Interviewer: The target is a DUF5615 domain-containing protein from Halobacteria, possibly just one domain of it: MRLLADENCRPAHVSALGSAGHDVKRVGALLEKGASDGAVLAAGRDTGRIVVTYDRKDFAGVTDHVGVFIADEGMAPRDVRRTVERVDRAYPSLDDVVEFLADWH

The starting binder is an antibody Fv: VH: QVQLVQSGAEVKKPGASVKVSCKASGYKLIDHPLNWMRQAPGQGLEWMGWINPYTGEITYADKFQGRVTFTLDTSISTAYMELSRLRSDDTAVYYCARSVHVFSLLIANKWGQGTLVTVSS VL: DVVMTQSPLSLPVTLGQPASISCRSSQSLLNSRGFNVLHWYLQKPGQSPQLLIYLASSRLWGVPDRFSGSGSGTDFTLKISRVEAEDVGVYYCMQGYETPYTFGQGTKLEIK

Backbone model:
């Protein structure tokens, strides 16, 4: 799947997703430093990328995006990969879907 | 972007049936569960049930069980609600509403414009 | 069925002043994963309902930050810090904890 990793995402988590064959870009490749959550969501929508973030706060507002995954910063990299795959299998479309990956162990 | 456009107002006699349509655009109807609600004039909202087109699951609220049927025609991106054996207290505005998953919970986040059904003799 | 009770049912407010709406459920809406499955809708005059707050306290994207939701279990509150003319309408709480999903009676907010 196509993913957009928030600037705070650990390199190990990003690498695990890339090694699983996902097309992962970081927010810094698309947006200026300090971009708002709204700008990150808009960039995800405009590029067709599911947002991956650790920030539970301010991911209210669940329309007009192609998906949001909220990871736990402490998750093992293999568990981030596995839970992303499980969420992907569970929904016919991730449009407007927001999920905590930690709930999908 | 997401829109739900419902059929026009209807006037029915007691004992008749009504079929309200709900046409989806800006998303694929198969991808999200669809709720049906109603609102009697000057009154609050009442959930009638939902259809999950991906799983095939349909739930009717007990109050409407046996009188209501939800169907889909995905070829024209349209959902239908049919309510039979109409009574005067079925006079209401009927709404379709799309749900999305947030933390594995279903949240109705987009509503159609409503369809007034008037049941009078 | 879960009964949702709102108060007040009528809420006249001076423009620019705060407003507070209470919603009480007949049973806890706190699920096993720690979410309060309670949502707030606004129905503006002549319009269909629109989602404002989901899961008790999460504001839908695009909803002004003057709206806030709080509460847990059986007791929930919607607050508007400074009422504007566009906030006029009927506010509903809804439980999504178990079917049949049920709404409060509504609170009609008016500018006095």
């Amino acid at each position: 799947m196509r993913l957009l990793a928030d600037e705070n995402c650990r390199p190990a988590h990003v690498s695990a997703l890339g090694s699983a064959g996902h097309d992962v870009k970081r927010v810094g490749a698309l947006l200026e430093k300090g971009a708002s959550d709204g700008a990150v969501l808009a960039a995800g929508r405009d590029t067709g990328r599911i947002v991956v973030t650790y920030d539970r706060k301010d991911f209210a507002g669940v329309t007009d995006h192609v998906g949001v995954f909220i990871a736990d910063e402490g998750m093992a990299p293999r568990d981030v990969r596995r839970t992303v795959e499980r969420v992907d299998r569970a929904y016919p479309s991730l449009d407007d879907v927001v999920e905590f990956l930690a709930d999908w162990h | 972007q997401v829109q739900l456009v419902q059929s026009g107002a209807e006037v029915k006699k007691p004992g008749a049936s009504v079929k309200v349509s709900c046409k989806a655009s800006g998303y694929k109807l198969i991808d999200h569960p669809l709720n049906w609600m109603r609102q009697a004039p000057g009154q609050g909202l009442e959930w009638m049930g939902w259809i999950n087109p991906y799983t095939g699951e349909i739930t009717y609220a007990d109050k409407f069980q046996g009188r209501v049927t939800f169907t889909l025609d995905t070829s024209i991106s349209t959902a239908y609600m049919e309510l039979s054996r109409l009574r005067s207290d079925d006079t209401a505005v009927y709404y379709c509403a799309r749900s999305v998953h947030v933390f594995s919970l279903l949240i109705a986040n987009k509503w159609g414009q409503g369809t007034l059904v008037t049941v009078s003799s | 069925d879960v009964v949702m009770t709102q108060s007040p049912l009528s809420l006249p407010v001076t423009l620019g002043q705060p407003a507070s709406i209470s919603c009480r459920s007949s049973q806890s809406l706190l699920n096993s994963r720690g979410f309060n499955v309670l949502h707030w809708y606004l129905q503006k005059p002549g319009q269909s309902p629109q989602l404002l707050i989901y899961l008790a306290s999460s504001r839908l994207w695009g909803v002004p930050d003057r709206f806030s939701g709080s509460g847990s279990g059986t007791d929930f509150t919607l607050k508007i810090s400074r009422v504007e003319a566009e906030d006029v309408g009927v506010y509903y709480c809804m439980q999504g904890y178990e079917t049949p999903y049920t709404f409060g009676q509504g609170t009609k907010l008016e500018i006095k």

Where do they meet?

Designer: Numbering each chain sequentially, CDR-H3 lies along a target strand, where heavy-chain His101 and Phe103 make backbone hydrogen bonds with Val98 and heavy-chain Ser104 bonds to Glu99. Heavy-chain Arg98 forms a salt bridge with target Asp96. The other heavy-chain loops reach target Pro92 and Ser93, while the light chain touches target Gly38, Ala60 and Phe100. These structures and all the binding outcomes are computed, with no measured affinities behind them.

Interviewer: Each variant is made from the template, the best design so far. What does heavy-chain H101M/light-chain R59H do?

Designer: Predicted binding is reduced. His101 rested against target Tyr91 and Val97 besides bonding to Val98, whereas Arg59 only grazed target Gly61. The variant cannot be placed reliably on the target. Losing the histidine ring seems the likelier cause, but the two mutations are not separated.

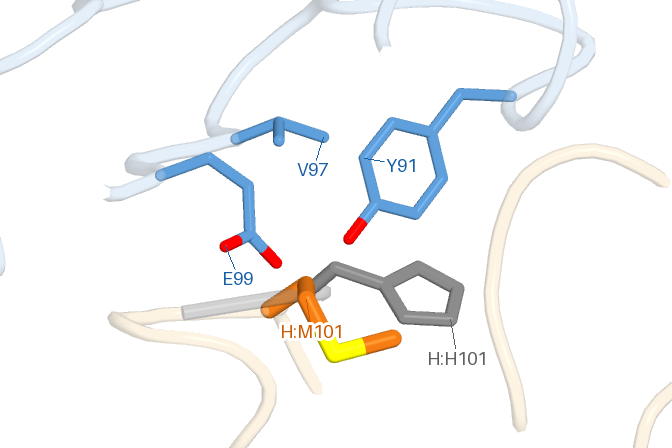
Heavy-chain H101M with target Tyr91, Val97 and Glu99, showing the old side chain in gray, the new one in orange and target residues in blue. In every panel, a dashed line is a polar contact in that particular model; some don't hold up in repeat predictions, and the text doesn't count them.

Interviewer: What about heavy-chain N109D?

Designer: Predicted binding is essentially unchanged, so the template stays. Asn109 skimmed target Thr63, and aspartate makes no lasting contact, although light-chain Leu60 now settles against that threonine. A similarly sized side chain seems tolerated here, even with a negative charge.

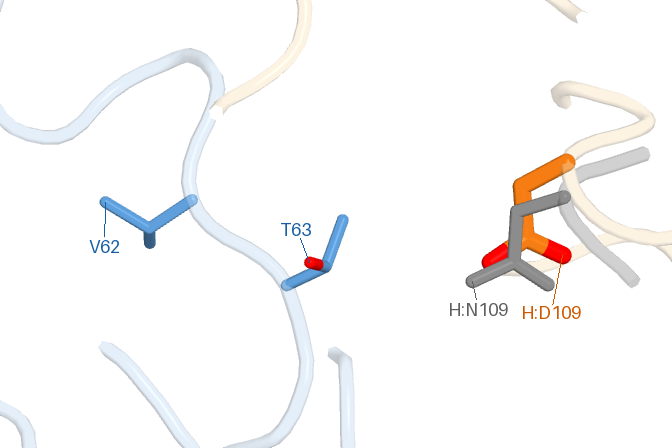
Heavy-chain N109D beside target Val62 and Thr63.

Interviewer: How does heavy-chain Y54R fare?

Designer: It is predicted to bind far worse. This CDR-H2 tyrosine lay against target Pro92, and with arginine no dependable pose emerges. Aromatic faces pair well with proline rings, and a flexible, charged side chain is probably a poor substitute.

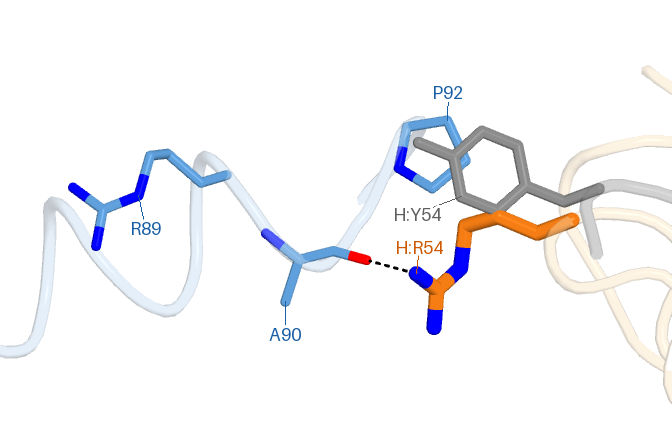
Heavy-chain Y54R with target Arg89, Ala90 and Pro92.

Interviewer: And heavy-chain F103M, in CDR-H3?

Designer: That variant underperforms badly in silico. Phe103 touched target Ile70, Val98, Glu99 and Phe100, while the methionine version has no clear placement. Methionine is also hydrophobic, so that property alone seems insufficient. Its long, flexible chain may unsettle the backbone pairing with Val98.

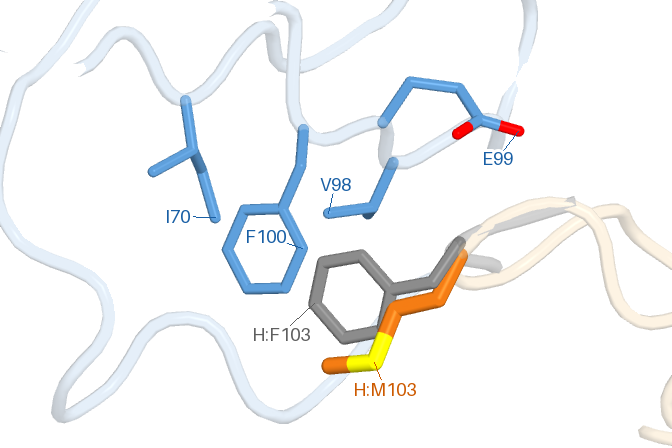
Heavy-chain F103M overlaid on the template's pose, with target Ile70, Val98, Glu99 and Phe100.

Interviewer: What happens with heavy-chain I30T?

Designer: It performs about like the template in silico and is not kept. Isoleucine and threonine both merely brush target Pro92, which suggests this CDR-H1 side chain contributes little.

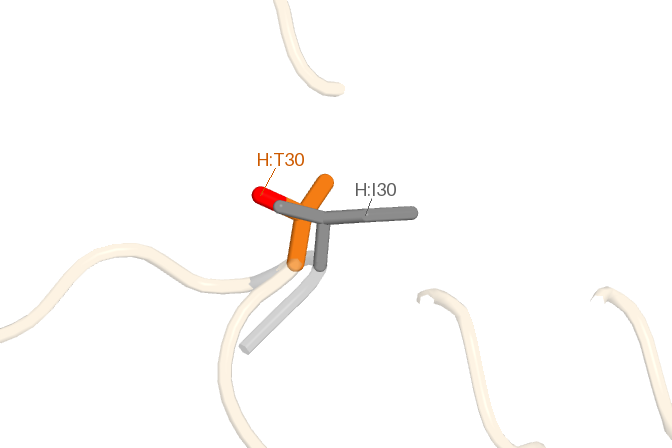
Heavy-chain I30T, with no target residue near enough to draw.

Interviewer: What does heavy-chain V102F do?

Designer: By the model, it is much less likely to bind. Val102 had only a glancing contact with target Val98, yet phenylalanine leaves the complex uncertain. The position lies between the two residues that pair with the target's backbone, so a bulky ring may distort that stretch.

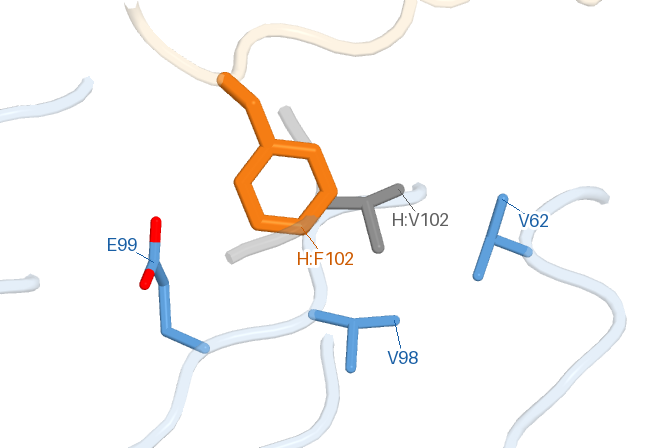
Heavy-chain V102F overlaid on the template's pose, with target Val62, Val98 and Glu99.

Interviewer: And heavy-chain N109Y?

Designer: Predicted binding is sharply reduced. Asparagine's faint contact with target Thr63 gives way to a complex with no trustworthy arrangement. Since aspartate is tolerated here, the trouble is plausibly tyrosine's size.

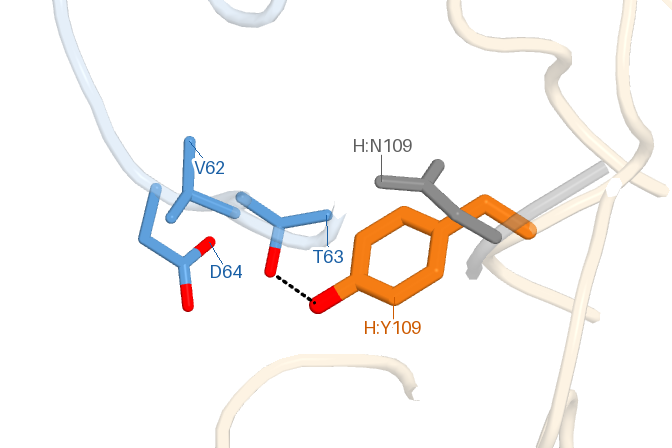
Heavy-chain N109Y near target Val62, Thr63 and Asp64.

Interviewer: How about heavy-chain K28T/light-chain L60A?

Designer: The pair is predicted to bind much worse. Lys28 had no persistent target contact and Leu60 scarcely reached target Gly61, but the variant finds no settled pose. Those contacts don't explain the loss, and neither mutation can be blamed alone.

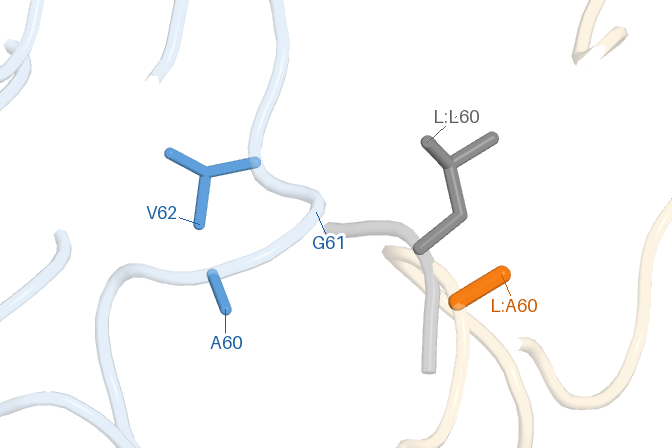
Light-chain L60A with target Ala60, Gly61 and Val62.

Interviewer: What comes of heavy-chain Y54K?

Designer: It underperforms the template by a wide margin in silico. As with arginine, the ring against target Pro92 is gone and the docking is uncertain. Both replacements are positive, so repulsion from nearby target Arg89 may contribute.

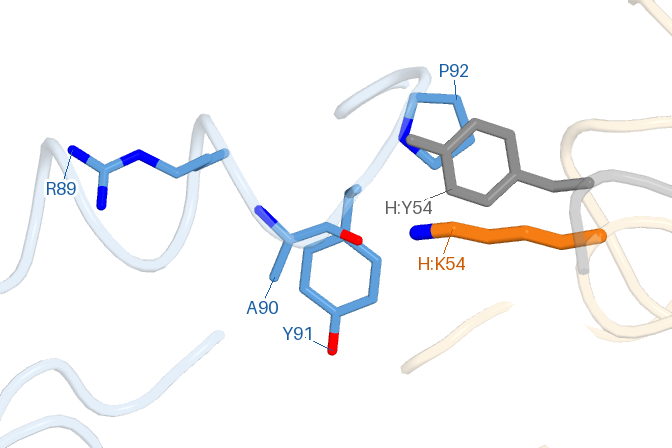
Heavy-chain Y54K with target Arg89, Ala90, Tyr91 and Pro92.

Interviewer: And heavy-chain Y54G?

Designer: Predicted binding is reduced, though less severely. Glycine offers target Pro92 no side chain, and again the pose is unresolved. Together, the three replacements suggest that losing the ring is costly and that a long, positive side chain adds a further penalty.

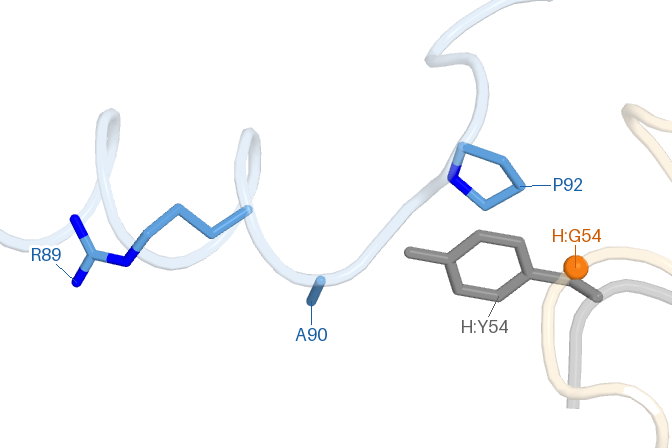
Heavy-chain Y54G with target Arg89, Ala90 and Pro92.

Interviewer: What does light-chain S58V do?

Designer: Predicted binding is improved, and this variant becomes the template. The CDR-L2 serine hardly reached target Ala60, whereas valine packs against it. Light-chain Leu60 also gains contact with target Thr63. A compact nonpolar side chain probably suits alanine's methyl group better than a hydroxyl does.

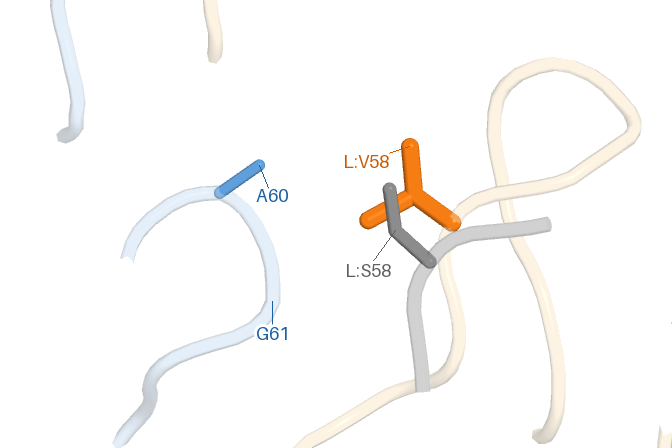
Light-chain S58V beside target Ala60 and Gly61.

Interviewer: What about light-chain Y54W, in the framework?

Designer: It outperforms the new template in silico and is carried forward. With S58V in place, the tyrosine hydrogen-bonded to the backbone of target Ala60 and lay against Gly61. Tryptophan does the same, so the contacts alone don't explain the gain. Its broader ring may cover this loop of small residues more fully.

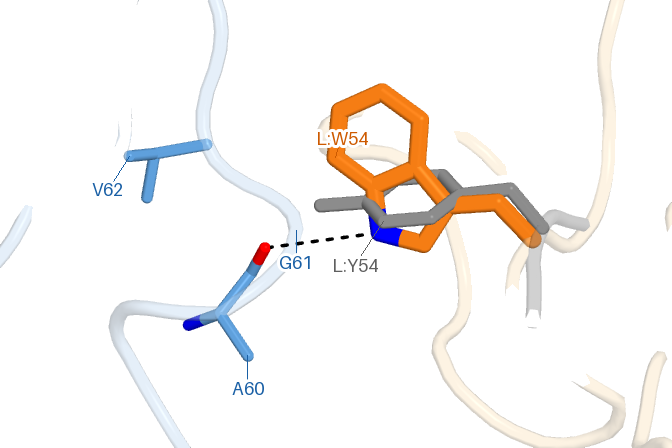
Light-chain Y54W with target Ala60, Gly61 and Val62.

Interviewer: How does heavy-chain S104N fare?

Designer: It is less likely to bind, by the model. Serine held target Glu99 through both a backbone and a side-chain hydrogen bond. Asparagine keeps the backbone bond but loses the other, instead bonding to target Tyr91 and touching target Trp104. The new partners apparently don't make up for the short hydroxyl's fit with the glutamate.

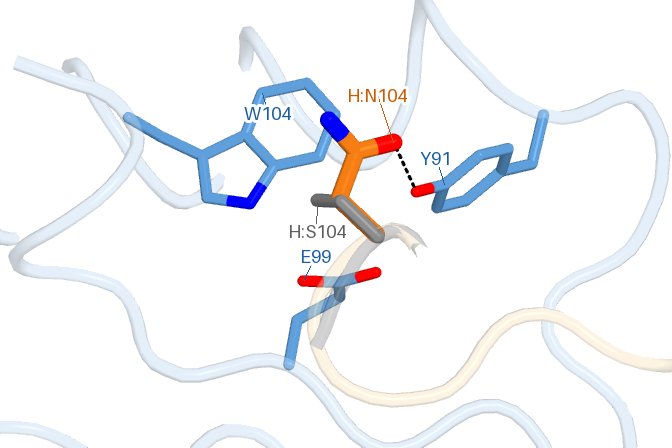
Heavy-chain S104N with target Tyr91, Glu99 and Trp104.

Interviewer: And heavy-chain F103A/light-chain R33N?

Designer: This variant is predicted to bind better, and both mutations join the template. Ala103 gives up phenylalanine's packing against target Ala60, Ile70, Val98 and Glu99, but keeps the backbone bond to Val98 and the contact with Phe100. In CDR-L1, Arg33's salt bridge to target Asp103 becomes a simple contact from Asn33, and light-chain Phe35 regains its starting contact with target Phe100.

The ring at heavy-chain 103 is therefore dispensable in this setting. Alanine may preserve the backbone pairing more easily than methionine, but F103M comes from a different template, and neither mutation here can take the credit alone.

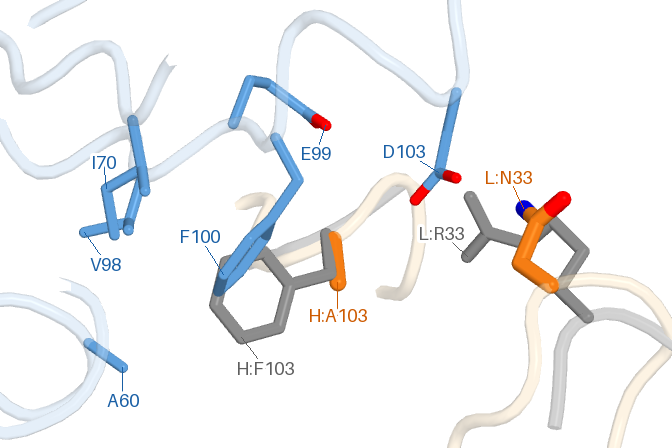
Heavy-chain F103A/light-chain R33N with target Ala60, Ile70, Val98, Glu99, Phe100 and Asp103.

Interviewer: What happens with light-chain R59L?

Designer: Predicted binding stays about level, and the template keeps its arginine. Either side chain only grazes target Gly61, so the charge here seems to matter little.

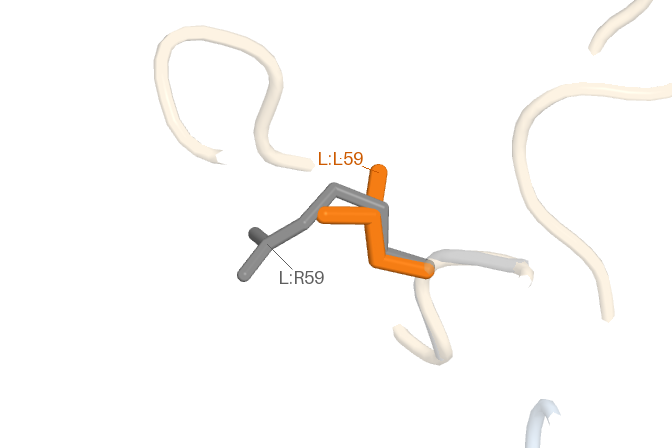
Light-chain R59L, with no target residue close enough to show.

Interviewer: What does heavy-chain V100L do?

Designer: Predicted binding is greatly reduced. Val100 sat against target Asp96, the salt-bridge partner of heavy-chain Arg98, and the leucine variant has no reliable fit. Leucine is longer and branches farther from the backbone, which may crowd this spot or reshape CDR-H3.

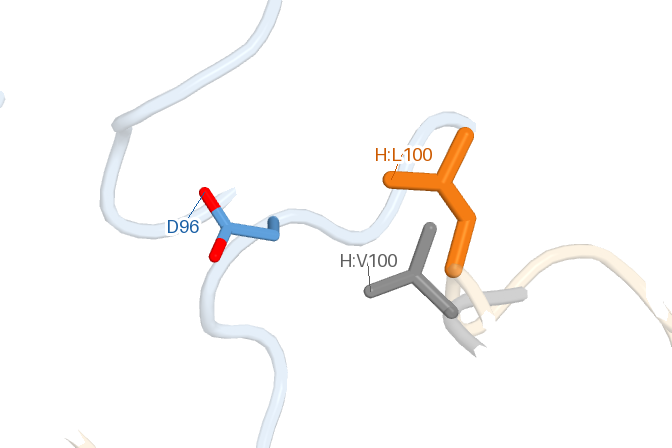
Heavy-chain V100L overlaid on the template's pose, with target Asp96.

Interviewer: Which design comes out best overall?

Designer: The one combining heavy-chain F103A with light-chain R33N/Y54W/S58V. It is predicted to bind far better than the start, and its interface is modelled with confidence. Its sequence is: VH: QVQLVQSGAEVKKPGASVKVSCKASGYKLIDHPLNWMRQAPGQGLEWMGWINPYTGEITYADKFQGRVTFTLDTSISTAYMELSRLRSDDTAVYYCARSVHVASLLIANKWGQGTLVTVSS VL: DVVMTQSPLSLPVTLGQPASISCRSSQSLLNSNGFNVLHWYLQKPGQSPQLLIWLASVRLWGVPDRFSGSGSGTDFTLKISRVEAEDVGVYYCMQGYETPYTFGQGTKLEIK

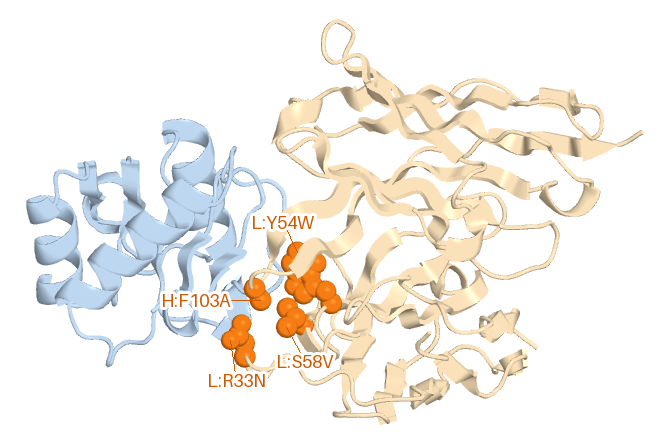
The whole final complex, with the target pale blue, the binder pale orange and side chains that differ from the start as orange spheres.

Interviewer: So what does this target want from a binder?

Designer: The predictions favor a CDR-H3 that pairs its backbone with target Val98 and carries closely fitting side chains. On the heavy chain, that means valines at 100 and 102, serine at 104 for target Glu99, and probably histidine at 101. Position 103 can be alanine, at least alongside light-chain Asn33. Heavy-chain Tyr54 supplies a ring for target Pro92, and heavy-chain Arg98 retains its salt bridge to Asp96, though no variant tests it.

On the light chain, they favor nonpolar cover for the target loop from Ala60 to Thr63: tryptophan at 54 and valine at 58, with Leu60 and Trp61 also in contact.

They disfavor larger side chains at heavy-chain 100, 102 and 104, methionine at 103, tyrosine at 109, and a positive residue or glycine at heavy-chain 54. Even a position that hardly meets the target may have no room for extra bulk.